# Binding the strand edge of a Propionibacterium universal stress protein

An exposed β-strand poses a problem of registration: a partner must line up its backbone for hydrogen bonding while its side chains suit the greasy and charged groups on either side. Here that strand belonged to a nucleotide-binding universal stress protein of the UspA family from Propionibacterium, possibly one domain of it, and the partner was a 76-residue minibinder. All structures and binding outcomes below were computed, and none was measured experimentally.

Target sequence: MTYKRILVGVDGSEQATRAFHAACELAASQSASVHVVQVIDRDRLVRSPYGGGEEFYEHQVNRARENVAACLAEGRRLGIDVQGETISGSASLLLGRELPKEYEIDLIVLGSTGLSAVERLLLGSRSNYVLRNAPCDVLIVR

Starting binder: PPPPDLDAPDVNVFELEDPDGQRFSQRMLNPRLSAESRAAIREVKRRFAAGELSLAEALAAFREIAARERERLRRQ

Structure prediction before any mutation:
Amino acid sequence: MTYKRILVGVDGSEQATRAFHAACELAASQSASVHVVQVIDRDRLVRSPYGGGEEFYEHQVNRARENVAACLAEGRRLGIDVQGETISGSASLLLGRELPKEYEIDLIVLGSTGLSAVERLLLGSRSNYVLRNAPCDVLIVR
Amino acid sequence: PPPPDLDAPDVNVFELEDPDGQRFSQRMLNPRLSAESRAAIREVKRRFAAGELSLAEALAAFREIAARERERLRRQ
């Protein structure tokens, strides 16, 4: 019983980096592919109360592209079948539902802290509901 | 209220810690596990903490235990 197609959510945090490396370890041992995704929530970033939303959003997009590129370079250095992208949208919907279905993911790997952890605390029952409805196994790296 | 249904029968979350203190939470999409299967899960956790299992081996063991439970329930 092995995993074949792993989705990793990254965000530039140390926890996301540990999640990525755990995914690579699993992929190496099981000959699985790894999809690395950073989700950027344009609506949340643009609606920030301190203004400058469009320029700040563009900066975050560039940072996300750099984060994903670094993961791809590291995964390739490790010999992992790795692909990656940045996507604008809701992290919980994309990572917990839409992308797993689209790419037939059998394991989602996430870090437990950073922006995603804060969002779970703020969202409460809604975030828990989405996690319960993920169509596959989830590994949280703490 | 979201926190009380962590005991719900369709949510299987297993906490792991390796010898270096790195922690993982494994959520599995599987049926409710029997008491015997939960005991087997605890043994996998112990071996992982002792460094006897890699992460991949621990997760494979969890999936094997869940597969046995699915087969048992199918025969009922």

In the starting model, the binder's second strand paired with the target's last strand, R23, S25 and R27 making backbone hydrogen bonds to target R142, I140 and V138. The binder's second helix lay against target Y3 and L26. A script chose the substitutions, applying each set to the current lead, initially the starting design. Residues belong to the binder unless labelled as the target's.

## 1. R23E + L29S

R23 paired with target R142, while L29 lay against target P135 and C136 and hydrogen-bonded to target D137 through its backbone. The variant ranked far worse and could not be placed reliably. Changing both ends of the paired strand may have loosened it.

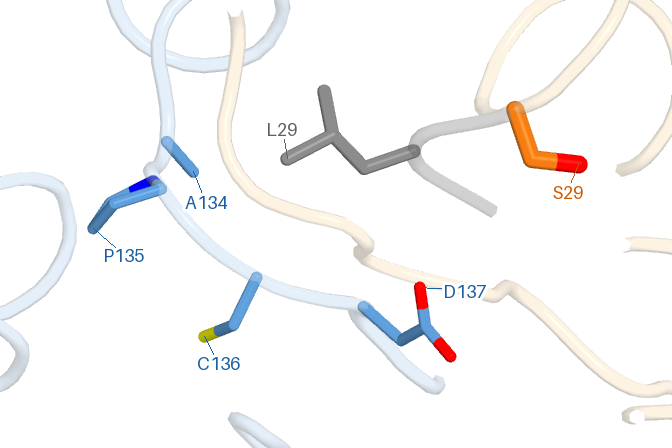
L29S overlaid on the lead's pose near target P135, C136 and D137, with the old side chain gray, the new one orange and target residues blue. In every panel, a dashed line is a polar contact in that particular model; the text counts only contacts that most of the models share.

## 2. M28K + L55Q

M28 touched target D137, and L55 rested on target L26. Computed binding dropped sharply, leaving no dependable pose. Lysine might have complemented the aspartate, but any benefit was probably outweighed by the loss of nonpolar surface.

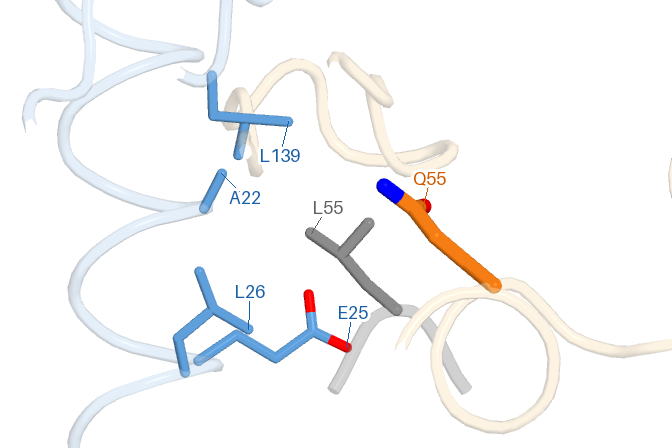
L55Q overlaid on the lead's pose near target E25, L26 and L139.

## 3. F24H + R63I

F24 covered target L139 and V141; R63 lay against target Y3 and hydrogen-bonded to the backbone of target T2. This pair was far inferior by the score, and its placement was uncertain. Histidine is rather polar for that patch, and isoleucine has no side-chain hydrogen-bond donor, so either could have hurt.

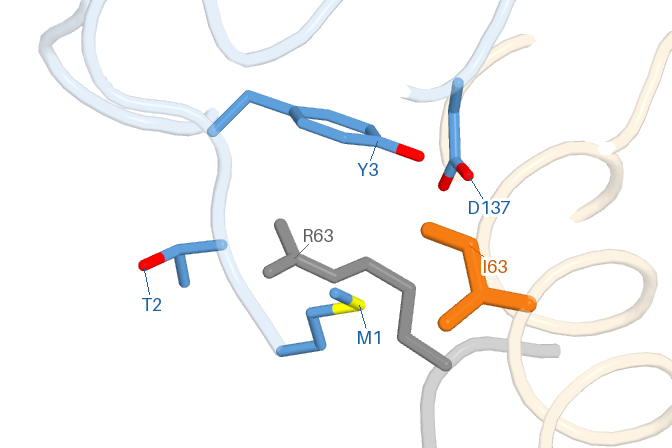
R63I beside target M1, T2, Y3 and D137.

## 4. M28S + N30R + L59Q + R63Y

L59 sat among target Y3, L26 and L139. M28 touched target D137, R63 reached target T2 and Y3, and N30 had no lasting contact. The variant ranked much worse, without a credible pose. A polar glutamine in a hydrophobic cluster was one plausible cause among several.

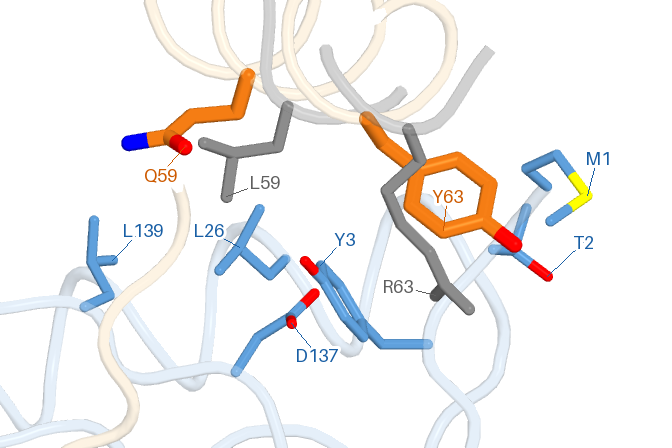
R63Y and L59Q overlaid on the lead's pose near target T2, Y3, L26 and L139.

## 5. D5S + L55P

D5 lay in a loop without a persistent target contact, whereas helical L55 met target L26. Computed binding fell steeply, and no reliable complex emerged. Proline lacks the amide hydrogen that helices use, making it the likelier cause.

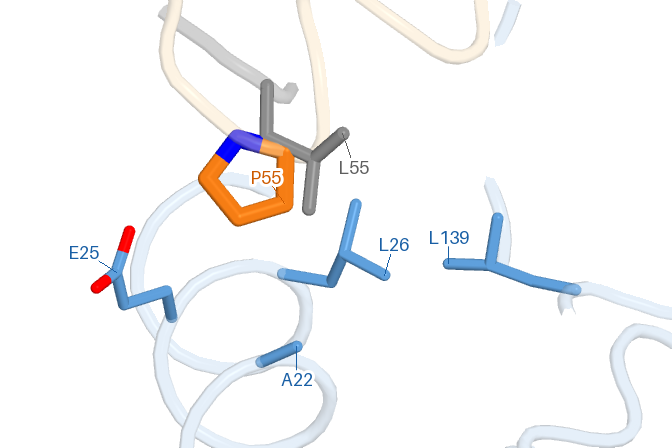
L55P beside target A22, E25, L26 and L139.

## 6. E15V + R23E

E15, on the first strand, grazed target R142, the backbone partner of R23. The result ranked worse. In a different pose, V15 met target I140 and R142, while E23 had no stable contact. The charge reversal looked complementary to the target arginine but yielded no salt bridge.

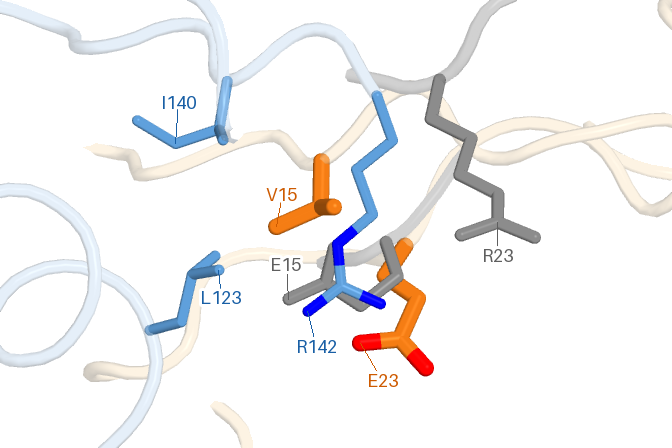
E15V and R23E near target L123, I140 and R142, with the old binder overlaid on the variant's pose.

## 7. L29Y + R63K

L29 lay against target P135 and C136, and R63 engaged target T2 and Y3. By the score the variant was far inferior, with no trustworthy pose. Tyrosine may have been too bulky, or lysine may have been a poor stand-in for arginine's flat, hydrogen-bonding group.

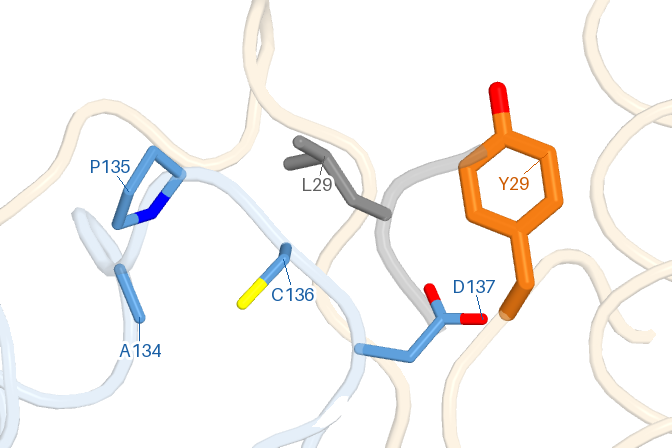
L29Y overlaid on the lead's pose near target P135, C136 and D137.

## 8. V11A + M28L

V11 leaned on target R132, and M28 on target D137. Despite the modest chemistry, computed binding went down a long way. A11 lost its contact, and L28 only brushed target Y3 and D137. R27 exchanged packing against target V138 for L131, and R63 gained a salt bridge to target D137. However, L29 lost target P135 and its backbone bond to target D137, suggesting that this end of the strand had frayed.

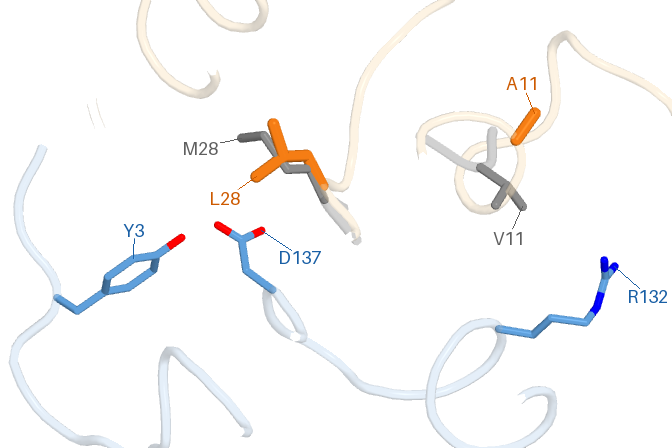
M28L and V11A beside target Y3, R132 and D137.

## 9. D10E + R23Y + L55F + L59I

D10 skimmed target R132, R23 paired with target R142, and both leucines met target L26, with L59 also reaching target Y3 and L139. The variant ranked far worse and had no convincing placement. The helix stayed hydrophobic, so altered shape there, or the tyrosine on the strand, may have been responsible.

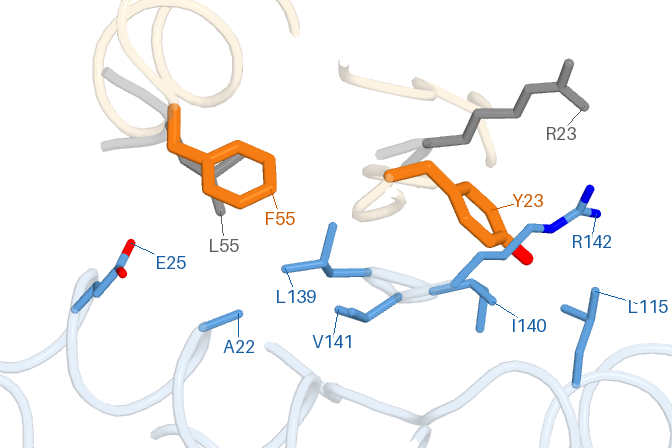
R23Y and L55F near target A22, E25, L139 and R142.

## 10. Q22I + S25V + R27Y + L55I

Q22 lightly touched target R18, V141 and R142; S25 paired with target I140 and hydrogen-bonded to target R142; L55 met target L26. R27 donated hydrogen bonds to the backbone of target L131, R132 and C136. Computed binding fell heavily, and the pose was unresolved. Tyrosine could hardly reproduce that arginine network, though its effect was not isolated.

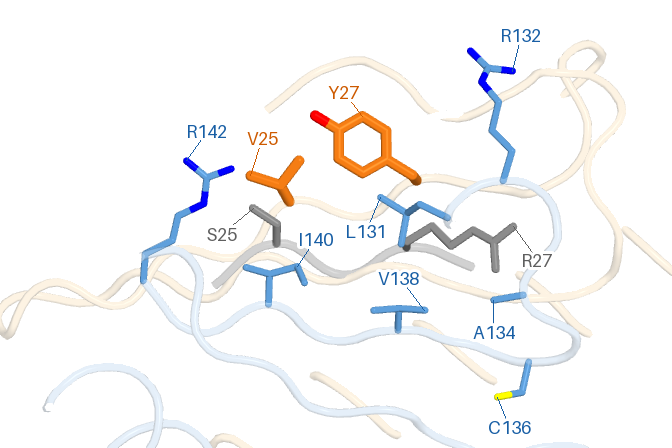
R27Y and S25V overlaid on the lead's pose near target L131, R132, C136 and I140.

## 11. R27Q + L59W

R27 reached the target backbone around L131 to C136, and L59 nestled against target Y3, L26 and L139. This variant proved far inferior by the score, with no secure pose. Glutamine is shorter than arginine and uncharged, while tryptophan may have crowded the cluster.

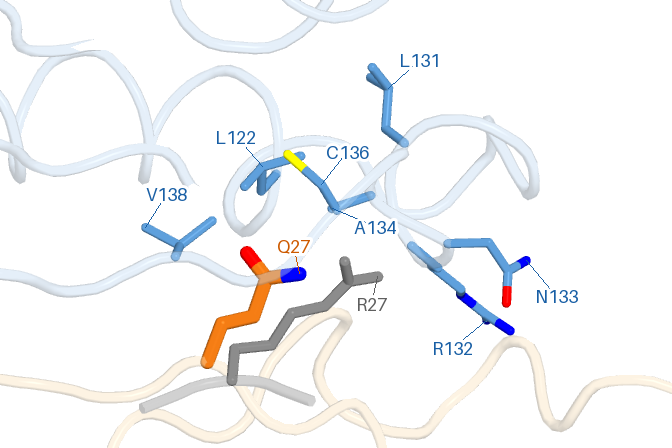
R27Q beside target L131, R132, C136 and V138.

## 12. R23Y + S25I

These positions paired with target R142 and I140, respectively. The variant ranked worse. The pose shifted, and neither new residue kept a regular contact. V11 and N12 picked up target C136 and D137, while F24 lost target V141, Q26 its bond to target Y3, and R27 its pairing with target V138. The larger side chains may have disturbed the strand's register.

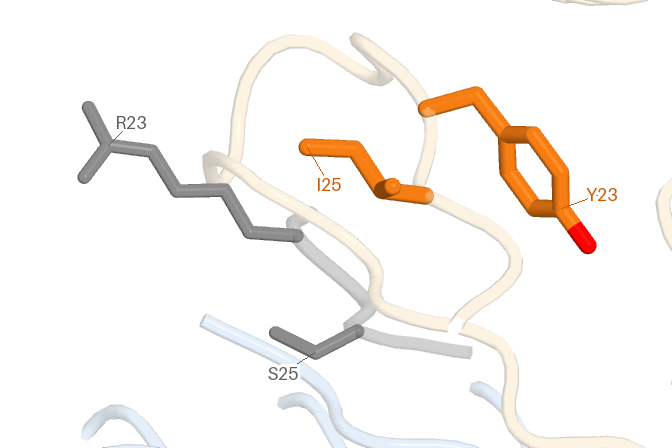
S25I and R23Y, with the old binder overlaid on the variant's pose and no target residue near enough to draw.

## 13. E15Y + L59V

E15 just reached target R142, and L59 contacted target Y3, L26 and L139. Computed binding went down. The binder adopted another pose, with Y15 against target I140 and R142, and V59 keeping target Y3 and L26 but missing L139. As with valine earlier, the new residue at position 15 may have favored a competing arrangement.

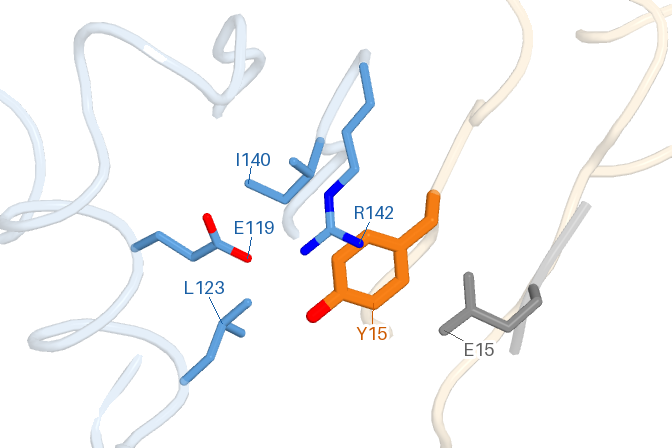
E15Y near target L123, I140 and R142, with the old binder overlaid on the variant's pose.

## 14. S25V + E64D

S25 paired with target I140 and hydrogen-bonded to target R142; E64, on the second helix, had no consistent contact. The variant ranked better and became the current lead. V25 gave up the bond to target R142 but kept its pairing and packing with target I140, and D64 bonded to the backbone of target M1. Valine favors strands and suits an isoleucine neighbor, though either substitution could have helped. Its poor showing in variant 10 probably reflected the accompanying changes.

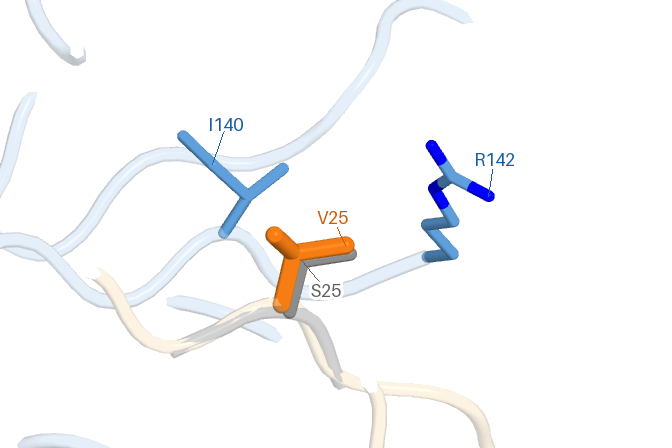
S25V beside target I140 and R142.

## 15. F24L + Q26F

F24 covered target L139 and V141, while Q26 touched target L139 and hydrogen-bonded to target Y3. Computed binding went up, and both substitutions were carried forward. L24 kept only target L139, and F26 lay against target D137 and L139. R63 gained a salt bridge to target D137 as M28 lost contact with it. Moving the ring along the strand may have covered this face better.

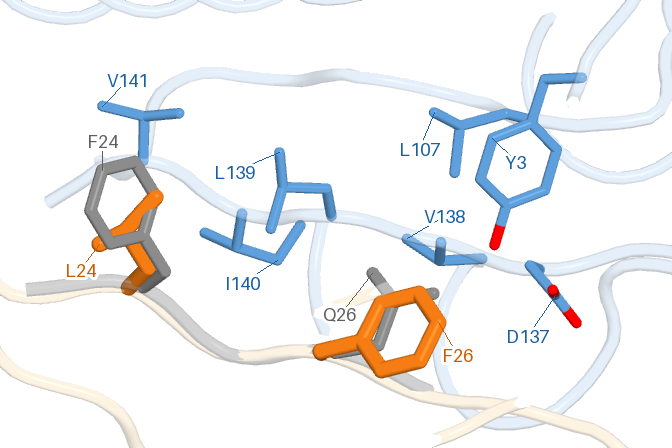
Q26F and F24L near target Y3, D137, L139 and V141.

## 16. Q22R + D64R

In the current lead, Q22 hydrogen-bonded to target R18 and the backbone of target R142, and D64 only brushed target M1. The variant ranked about level, so neither change was kept. R22 formed a salt bridge with target E25, which L55 now also touched, and R64 stayed marginal. The bridge may merely have replaced the lost hydrogen bonds.

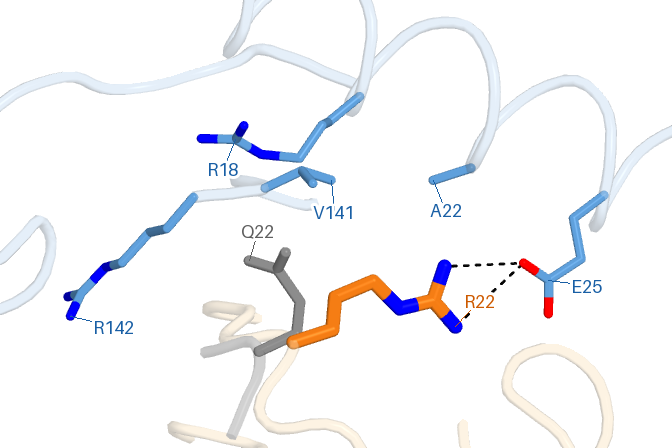
Q22R beside target R18, E25 and R142.

## 17. D10L + L24F + F26Q + D64E

L24 and F26 shared target L139, with F26 also against target D137. D10 had no regular contact, and D64 grazed target M1. The variant was far inferior by the score. F24 regained target V141, Q26 its bond to target Y3, and M28 target D137, while Q22 lost its bond to target R18. L10 stayed unengaged and E64 marginal. This supported the L24 and F26 pairing, although the other substitutions may have contributed.

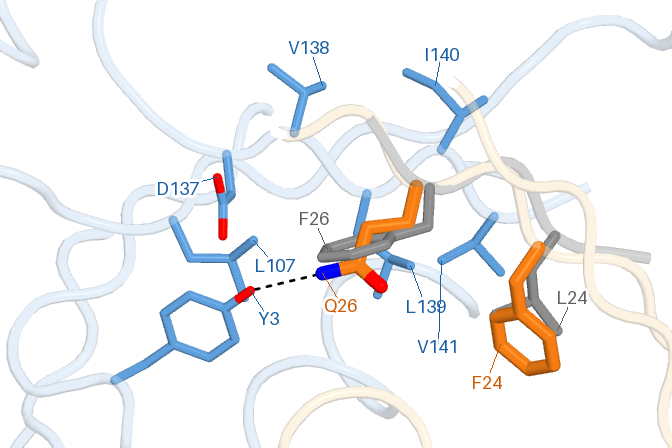
F26Q and L24F near target Y3, D137, L139 and V141.

## 18. P19R + D64R

P19 sat in a loop without engaging the target, and D64 skimmed target M1. Computed binding was essentially unchanged, and the current lead stood. Neither arginine found a lasting partner, consistent with peripheral positions.

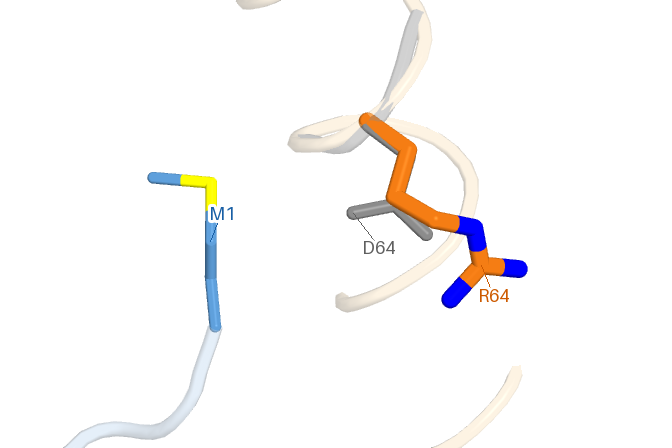
D64R beside target M1.

## 19. E15F + Q22R + N30G + D64R

E15 grazed target R142, Q22 bonded to target R18 and R142, N30 had no stable contact, and D64 brushed target M1. Superior by the score, this variant became the current lead. R22 bridged to target E25, F15 just reached target L122, G30 remained unengaged and R64 marginal. L24, F26 and L55 added target V141, Y3 and E25, respectively, while R27 lost its bond to the backbone of target R132. Since the arginines together had been neutral, F15 or G30 probably mattered, perhaps in combination with them, but their own contacts did not explain the gain.

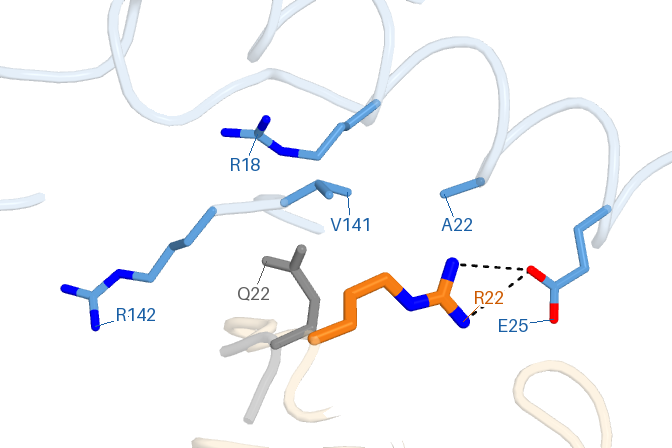
Q22R beside target R18, E25 and R142.

## The best design

Variant 19 was best overall, ranking far better than the start, with a confidently predicted interface. It carried E15F + Q22R + F24L + S25V + Q26F + N30G + E64R.

Final binder: PPPPDLDAPDVNVFFLEDPDGRRLVFRMLGPRLSAESRAAIREVKRRFAAGELSLAEALAAFRRIAARERERLRRQ

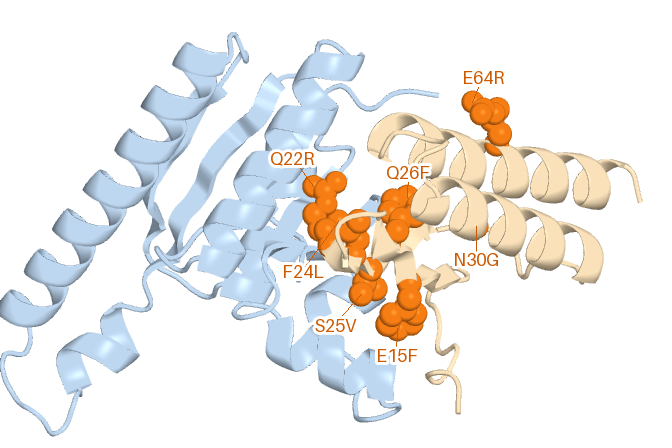
The final complex, with the target pale blue, the binder pale orange and side chains that differ from the start as orange spheres.

## What the predictions favored

The predictions favored a strand paired through positions 23, 25 and 27 with target R142, I140 and V138. Its preferred side chains were nonpolar in the middle: L24 against target L139 and V141, compact V25 against target I140, and aromatic F26 against target Y3, D137 and L139. R27 supplied hydrogen bonds to the backbone of target L131, A134 and C136, and L29 covered target P135. R23 remained despite the like charge of target R142, while R22's bridge to target E25 brought no clear gain by itself.

On the helix, the predictions favored leucines at 55 and 59 against target L26, and R63 reaching target T2, Y3 and D137. Position 64 tolerated either charge.

Every variant that replaced R23, R27, M28, L29, L55, L59 or R63 ranked worse, although none of these changes was tested alone. The results argued against polar or bulky replacements for the helix leucines, proline in that helix, and trading away the arginine hydrogen bonds at 27 and 63.